The target is a cupin from Alphaproteobacteria.

Target sequence: MARVYQREDWARHPTRQSGEWEGGEANVTVILHDSVDAGAGPRLHTHPYPETFIIEAGRAVFTVGDEELEAGPGQILVVPANTPHKFRTLGPMKSIHIHANPKFDTRWLE

Starting antibody Fv, with VH and VL each numbered sequentially: VH: QVQLVQSGAEVKKPGASVKVSCKAFGYTFTDLPIHWVRQAPGQGLEWVGWINPKLGKTNYAQKFQGRVTMTRDTSISTAYMELSRLRSDDTAVYYCARDDVKLGAFDIWGQGTMVTVSS VL: DIQMTQSPSSVSASVGDRVTIACRASESVIYVLNWYQQRPGKAPQLLIYAADNLHSGVPSRFSGSGSGTDFTLTINSLQPEDFATYYCQQGFWDHLTFGGGTKLEIK

The two are predicted to dock like this:
């Protein structure tokens, strides 16, 4: 049977359109990222699965393995499993991050 | 037994520098980052920065940029934090802590080093 | 930097009580939220990592919950040794930050 998940039930940031949903049986986990600051981003890390970034608005510089690259609206960036990565926003940014896993599993490097 | 052992208490005058050491025991020192966290008397915890002991890479809280330097000596499994141009509000207990990167948290803490800055 | 707000700043409770401490982040930290216990005169000790995982050796009366921006530490049946200050800490964003602490006093 299909299941419907209302955004306001899982993406409950008080002032922004951000949130996190661990999909379980859906075999993906989703982050809605909505940031207003430049220079925002996580510590360097890996996942034992691929992560897909869908850039809806704004731009960021991604570190993926030994490479740095800039990504912006209309682009999809795929980070392979076990690949060190992080990003830093260049301004306000909205993106969707899809983890190919039922739940978050993160190995920090910094 | 995994532990971090810090150098003893320091008393300094404003304008001086202090260098606190943190010696690691019971694990491979270069495998995990060392963080420094301070706590002024009666106050909360404040993150100062980290060092990656393998490569010596550092990251400092904005508040301490330009005044803090973190180094290490891998031959004696020791991390150092040096804070310069000391002020009275730098009076605090300074902790080193190991970042267990699989947990994403500080699982082992040093005993703390009291640094007192007074004229 | 991400602001971490703890509430209450202090709480008085009796042995056997259930105590709840809240932590709110100014930005989502996903689930990367840790709790530390600091007894008077001692270094902090890790209680809970990644929102709800008990660190080795931590009694089961401690639990963590939450995600995103809102997190909770719960002590279910307060013991005399739980007199301490509790700190939350986000580990997701660069430049790690701690909450202001919650002092737990046992009556």
């Amino acid at each position: 049977m299909a299941r419907v998940y209302q955004r306001e039930d899982w993406a409950r940031h008080p002032t922004r359109q951000s949130g996190e949903w661990e999909g379980g049986e859906a075999n993906v986990t989703v982050i809605l990222h909505d940031s207003v600051d430049a220079g925002a981003g996580p510590r360097l890390h890996t996942h034992p699965y691929p992560e897909t970034f869908i850039i809806e608005a704004g731009r960021a510089v991604f570190t993926v393995g030994d490479e740095e690259l800039e990504a912006g609206p209309g682009q999809i960036l795929v980070v392979p499993a076990n690949t060190p990565h992080k990003f830093r926003t260049l301004g306000p940014m909205k993106s969707i991050h899809i983890h190919a896993n039922p739940k978050f599993d993160t190995r920090w490097l910094e | 037994q995994v532990q971090l052992v810090q150098s003893g208490a320091e008393v300094k005058k404003p304008g001086a520098s202090v260098k606190v050491s943190c010696k690691a025991f019971g694990y491979t020192f270069t495998d995990l980052p060392i963080h420094w966290v301070r706590q002024a008397p009666g106050q909360g915890l404040e993150w100062v920065g980290w060092i990656n002991p393998k490569l010596g890479k550092t990251n400092y809280a904005q508040k301490f940029q330009g005044r803090v330097t973190m180094t290490r000596d891998t031959s004696i499994s020791t991390a150092y934090m040096e804070l310069s141009r000391l002020r009275s509000d730098d009076t605090a207990v300074y902790y080193c802590a190991r970042d267990d990167v699989k947990l994403g948290a500080f699982d082992i803490w040093g005993q703390g080093t009291m640094v007192t800055v007074s004229s | 930097d991400i602001q971490m707000t703890q509430s209450p700043s202090s709480v008085s409770a009796s042995v056997g009580d259930r105590v709840t401490i809240a932590c709110r982040a100014s930005e989502s930290v996903i689930y990367v939220l840790n709790w530390y216990q600091q007894r008077p005169g001692k270094a902090p000790q890790l209680l809970i990592y990644a929102a709800d995982n008990l660190h080795s050796g931590v009694p089961s009366r401690f639990s963590g919950s939450g995600s995103g921006t809102d997190f909770t530490l719960t002590i279910n049946s307060l013991q005399p040794e739980d007199f301490a200050t509790y700190y939350c800490q986000q580990g997701f964003w660069d430049h790690l930050t701690f909450g202001g602490g919650t002092k737990l006093e046992i009556k």

All structures and binding effects described here are computed predictions, not laboratory measurements.

## Trial 1: VH G104→Q / VL I30→L

VH G104, in CDR-H3, just grazes target R43 and W108, while VL I30, in CDR-L1, rests against target E20, I31 and F104. The predicted effect of changing both, judged against the starting baseline, is a large reduction in binding. The variant has no reliable placement on the target, so there are no new contacts to read, and neither change can be singled out. The baseline stays.

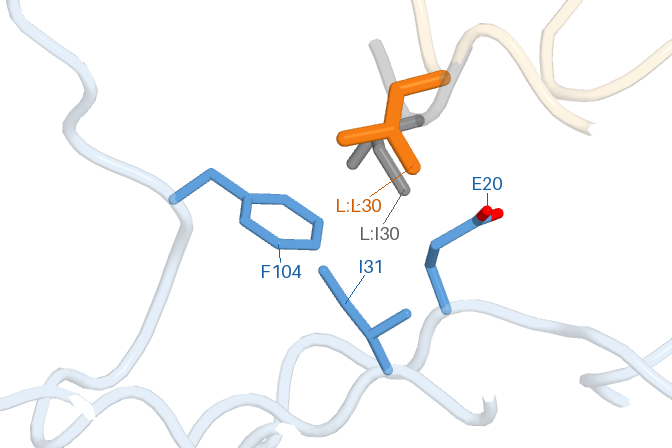
VL I30→L beside target E20, I31 and F104, with the old side chain gray, the new one orange and target residues blue. In every panel, a dashed line is a polar contact in that particular model; the discussion ignores those that don't recur across predictions.

## Trial 2: VL F92→L

VL F92, in CDR-L3, lies against target P42 and W108 and makes a backbone-to-backbone hydrogen bond with R43. With leucine here, the Fv is predicted to bind about as tightly as the baseline. Leucine keeps the hydrogen bond and the W108 contact, and neighbouring VL W93 takes over target P42, which may compensate for the missing ring. The change is not kept.

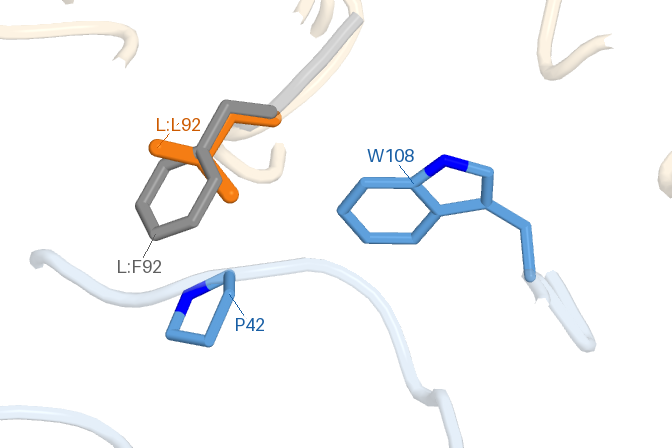
VL F92→L with target P42 and W108.

## Trial 3: VL F92→Y

The same phenylalanine, lying against target P42 and W108, now gains a hydroxyl. Predicted binding after this change is improved, and VL Y92 enters the baseline. Tyrosine retains both packing partners and the backbone bond to target R43, so the contacts do not explain the gain. A ring with a polar tip may simply sit better where it meets solvent.

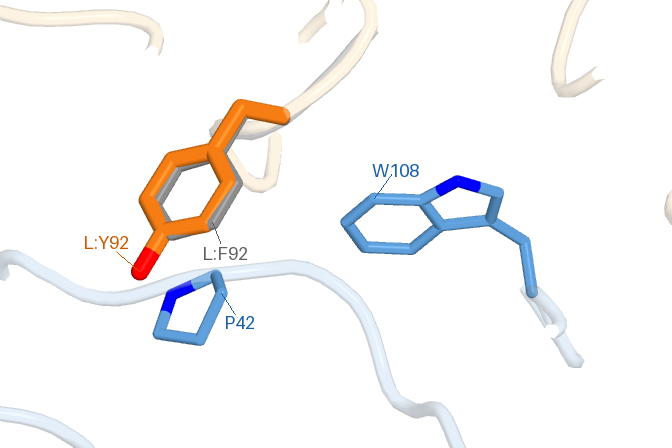
VL F92→Y with target P42 and W108.

## Trial 4: VH G104→P / VL D94→E

VH G104 only brushes target R43 and W108. VL D94, in CDR-L3, packs and forms a salt bridge with target R88, bonds backbone to backbone with G41, and lies near the like-charged E110. The expectation from modelling is that this pair strengthens binding, and both changes are carried forward.

Proline now packs against target R43 and W108, and VH V101 picks up target E110. The longer glutamate moves its salt bridge to target K86, keeping the G41 bond and staying near E110. Proline may fill space and stiffen the loop, but either change could account for the gain.

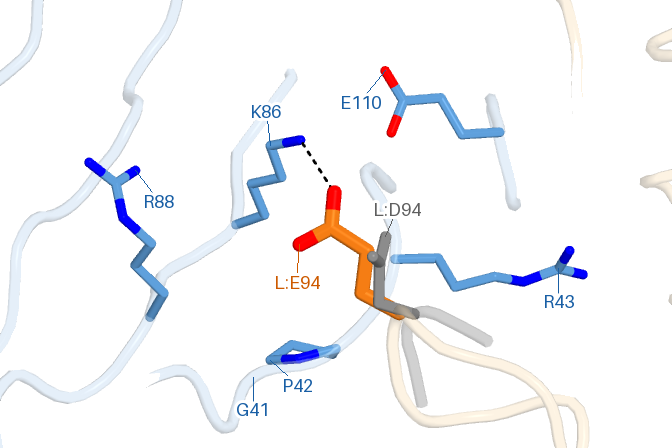
VL D94→E among target G41, K86, R88 and E110.

## Trial 5: VL S28→G

This change removes the CDR-L1 serine side chain that hydrogen-bonds to target E20. The computed outcome is a decline in binding, so serine stays. Glycine hardly reaches E20, and the likely cost is the lost bond between hydroxyl and carboxylate, perhaps along with a floppier loop.

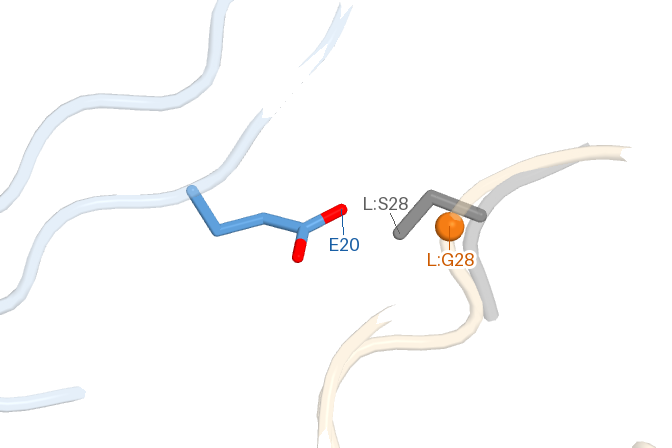
VL S28→G next to target E20.

## Trial 6: VH D31→N

VH D31 sits in CDR-H1 and has no lasting contact with the target. Judged against the baseline, the predicted effect of asparagine is neutral. It makes no lasting contact either, so the charge here probably matters little to the interface. The baseline keeps aspartate.

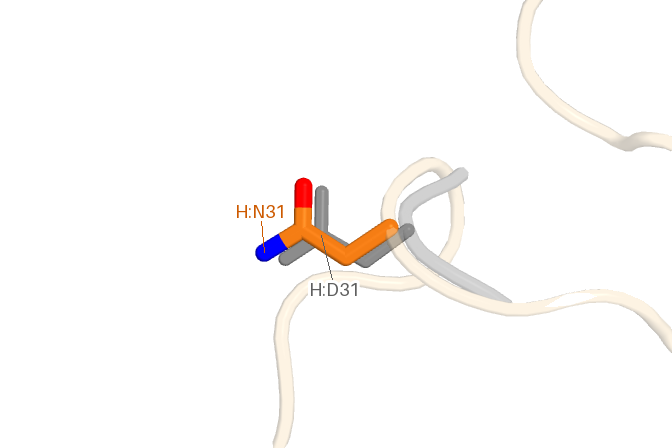
VH D31→N, with no target residue near enough to draw.

## Trial 7: VL G91→A

VL G91, in CDR-L3, hydrogen-bonds to target R43 through its backbone. The alanine variant is modelled as a tighter binder than the baseline, and replaces it. The same bond persists and no new contact explains the result. A methyl group may restrict the backbone to a shape that suits R43 while taking up little room.

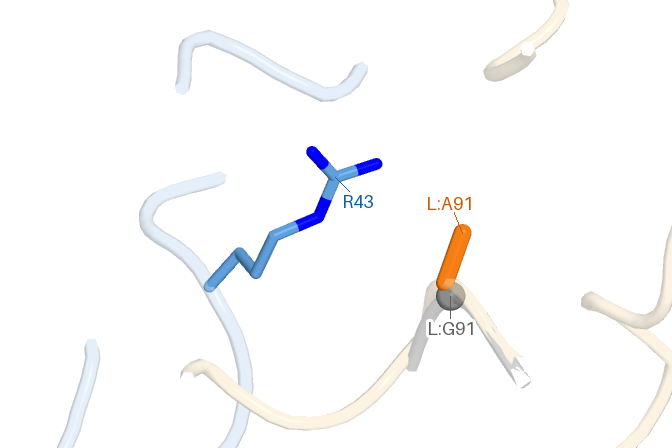
VL G91→A beside target R43.

## Trial 8: VH H35→E / VL W93→Y

VH H35, in CDR-H1, is at the fringe of target R43, and VL W93, in CDR-L3, covers target H33, A40 and G41. After the two changes, predicted binding is reduced, and neither is kept.

Glutamate still only skims R43, despite its complementary charge, and tyrosine holds on to G41 alone. VL L96 loses its packing with target R43, while VL E27 meets target S35 and approaches the like-charged D37. The smaller ring is a plausible cause, though the new acid may contribute.

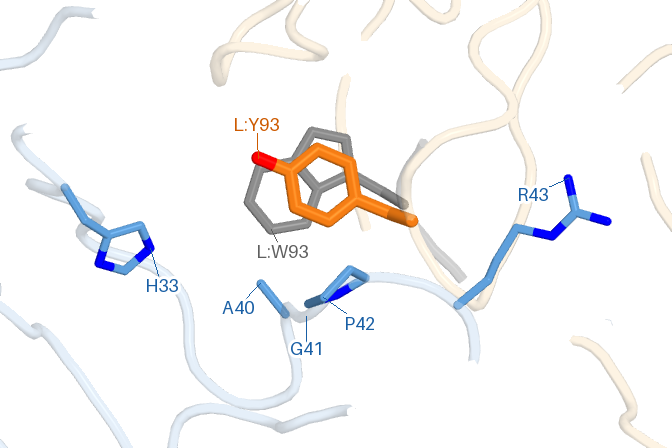
VL W93→Y with target H33, A40, G41, P42 and R43.

## Trial 9: VH V101→L

VH V101, in CDR-H3, touches target W108 and E110. The prediction is that leucine strengthens binding, and it joins the baseline. It keeps both contacts and adds target L109, so its extra reach probably buries more of the target's C-terminal tail.

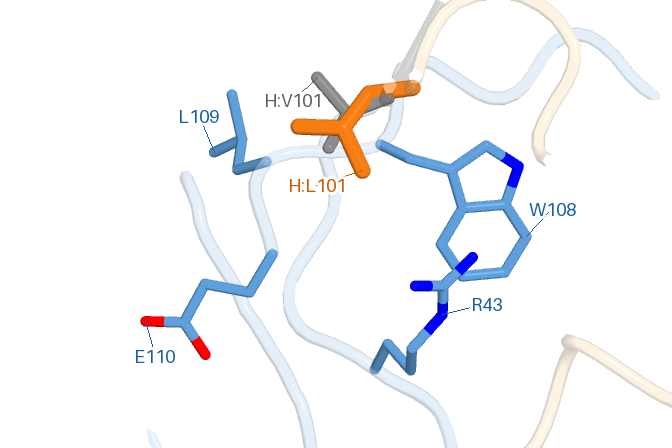
VH V101→L with target R43, W108, L109 and E110.

## Trial 10: VL A91→R

Arginine replaces the small VL A91, whose backbone bonds to target R43. The modelled outcome is weaker binding, and alanine stays.

Arginine hydrogen-bonds to the backbone of target E110 but puts a positive charge beside R43. Its own backbone bond to R43 goes, as does the salt bridge from VH D99, although VH W50 and VL E94 gain contacts with that residue. VH K57 also stops packing against target E110, and VL S26 loses a backbone bond to target R16. Crowding and repulsion around R43 seem the likely trouble.

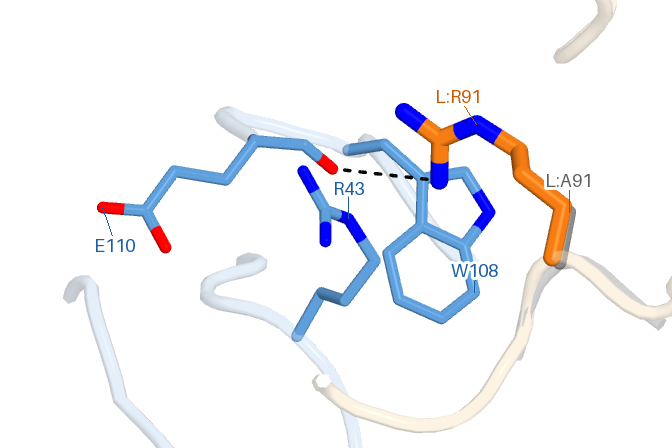
VL A91→R with target R43, W108 and E110.

## Trial 11: VH P104→I

In the current baseline, VH P104 leans on target W108. The predicted effect of isoleucine is a reduction in binding, so proline remains. Isoleucine still meets W108, and VL E94 gains packing with target K86, but target R16 loses both its bond to the VL S26 backbone and its salt bridge to VL E27. Losses in another loop suggest that proline helps set how the whole Fv sits.

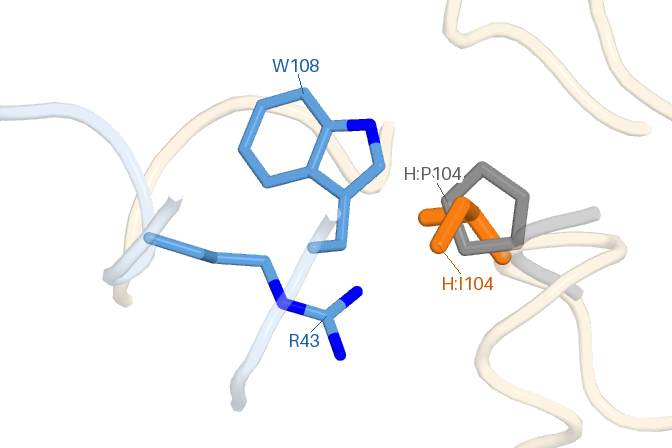
VH P104→I beside target R43 and W108.

## Trial 12: VH P104→T / VL E27→Q

VH P104 contacts target W108, while VL E27, in CDR-L1, forms a salt bridge with target R16 and touches S35. The double variant is computed to be a looser binder than the baseline and is set aside.

Threonine both packs against W108 and hydrogen-bonds to it. Glutamine keeps S35 but cannot form the salt bridge, and VL S26 also lets go of R16. The missing charge may matter, but replacing proline alone cost the same R16 contacts in trial 11, so the blame cannot be assigned.

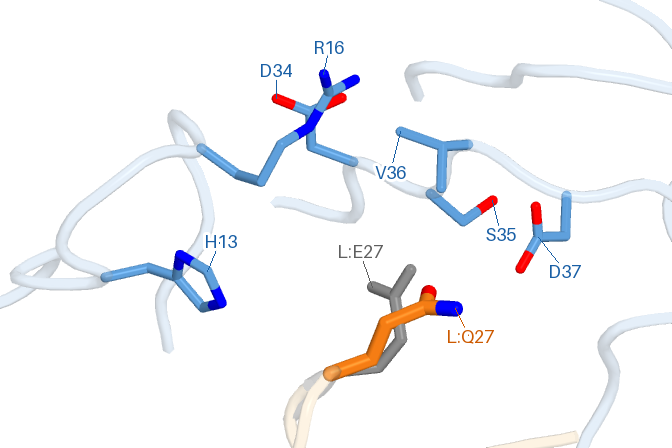
VL E27→Q with target H13, R16 and the stretch from D34 to D37.

## Trial 13: VH P104→R / VL Y92→D

Both original residues touch target W108, and VL Y92 also covers target P42 and bonds to the R43 backbone. Predicted binding after these changes is sharply reduced, and the baseline stands.

Arginine packs against target R43 and W108 and bonds to the E110 backbone, but brings like charge to R43. Aspartate makes only glancing contacts, and VL W93 comes off target P42. There is new packing, from VL Y31 to target T106 and W108 and from VL E94 to target R43. It is probably outweighed by repulsion, the loss of tyrosine's contacts, or both.

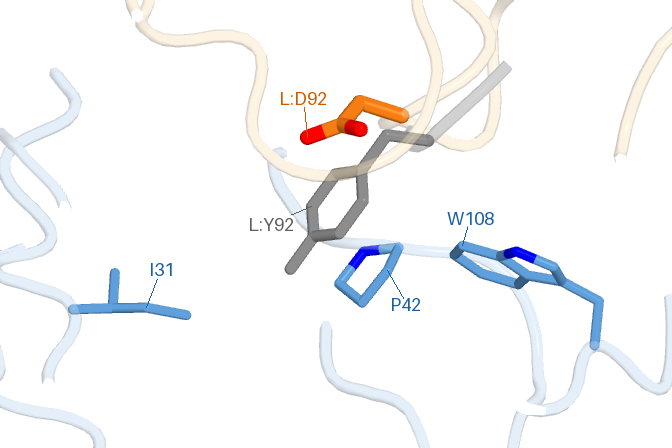
VL Y92→D with target I31, P42 and W108.

## Trial 14: VH L101→F

VH L101 spans target W108, L109 and E110. Phenylalanine is expected to weaken binding, so leucine is retained. The ring reaches the same residues, but VH K57 no longer packs against E110. With valine also behind leucine, I read this as a site that rewards reach but accommodates a bulky, flat ring less well.

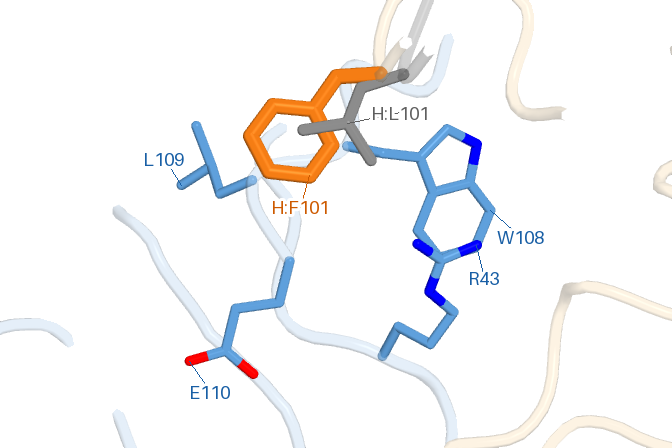
VH L101→F with target R43, W108, L109 and E110.

## Trial 15: VL A91→Q

VL A91, with its backbone bond to target R43, is changed to glutamine. The predicted result is a decline in binding, and alanine again stays. Glutamine scarcely contacts R43, VH K57 loses its packing with target E110, and VL E94 loses its salt bridge to target K86 while moving away from E110. Since glutamine is neutral, bulk is the simplest explanation covering both it and arginine.

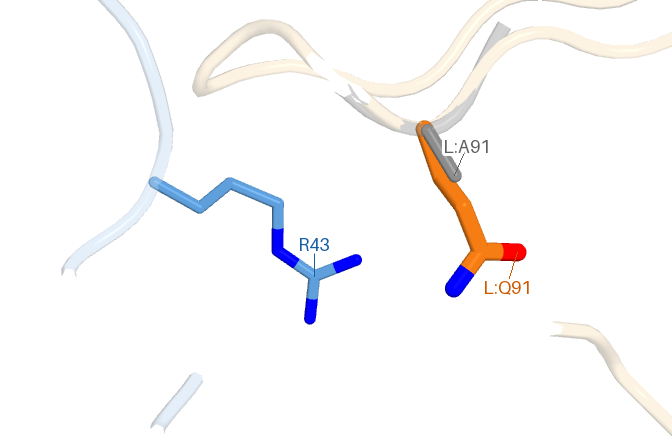
VL A91→Q beside target R43.

## Trial 16: VH P104→D / VL L96→A

VH P104 sits against target W108, and VL L96, in CDR-L3, against target R43. Relative to the baseline, the computed effect is a large loss of binding, and neither change is kept. The modelled complex is too uncertain for its contacts to explain why. Burying an acid and removing leucine's packing could each be costly, but this trial cannot separate them.

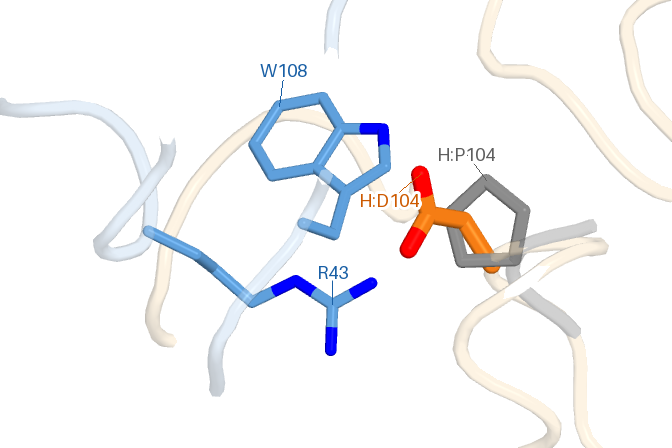
VH P104→D, laid onto the earlier design's pose, with target R43 and W108.

## Trial 17: VL Y31→R

VL Y31, in CDR-L1, rests on target F104. The arginine variant is predicted to bind about as tightly as the baseline, which stays in place. Arginine finds no stable partner, and VL I30 loses contact with target I31. The contacts do not explain this tolerance, though it suggests that the tyrosine's packing contributes little.

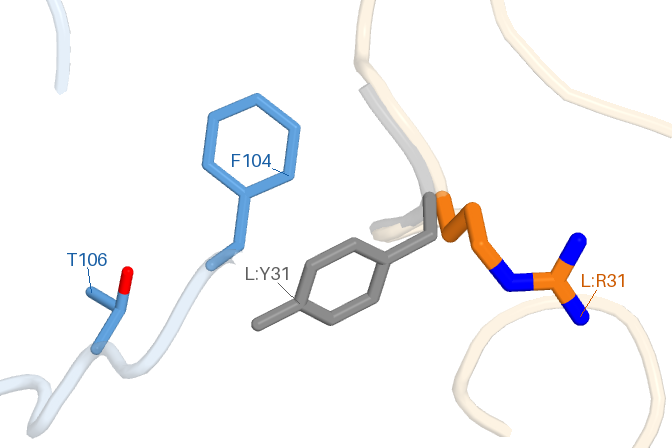
VL Y31→R with target F104 and T106.

## The final design

The best design carries VH V101→L / VH G104→P / VL G91→A / VL F92→Y / VL D94→E, and is predicted to bind far better than the start.

Final sequence: VH: QVQLVQSGAEVKKPGASVKVSCKAFGYTFTDLPIHWVRQAPGQGLEWVGWINPKLGKTNYAQKFQGRVTMTRDTSISTAYMELSRLRSDDTAVYYCARDDLKLPAFDIWGQGTMVTVSS VL: DIQMTQSPSSVSASVGDRVTIACRASESVIYVLNWYQQRPGKAPQLLIYAADNLHSGVPSRFSGSGSGTDFTLTINSLQPEDFATYYCQQAYWEHLTFGGGTKLEIK

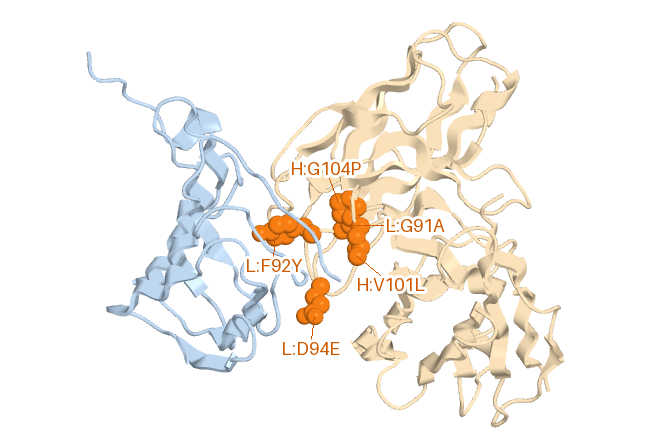
The whole final complex, with the target pale blue, the binder pale orange and side chains that differ from the start as orange spheres.

## What this target wants

The modelled interface centres on target R43 and the tail from W108 to E110. Around R43, the predictions favor a design with an acid at VH 99, leucine packing from VL 96, and backbone bonds from VL 91 and 92. Alanine does best among the residues tried at VL 91, and tyrosine at VL 92. Tryptophan at VL 93 covers target A40 to P42, and glutamate at VL 94 pairs with target K86, though VL 93, 94 and 96 were never changed alone.

Along the tail, the predictions favor a medium aliphatic side chain, leucine, at VH 101 and proline at VH 104. VH W50 and K57 meet target E110, and VL V32 meets target W108, but like VH D99 these were never varied. In CDR-L1, they favor a hydrogen-bonding serine at VL 28 for target E20 and, less certainly, an acid at VL 27 for target R16 and isoleucine at VL 30. Position 31 of each antibody chain tolerates the one change tried there.

The predictions argue against long side chains at VL 91, an aromatic ring at VH 101 and giving up proline at VH 104. With less direct evidence, they also disfavor positive charge beside target R43 and an acid in place of the ring at VL 92.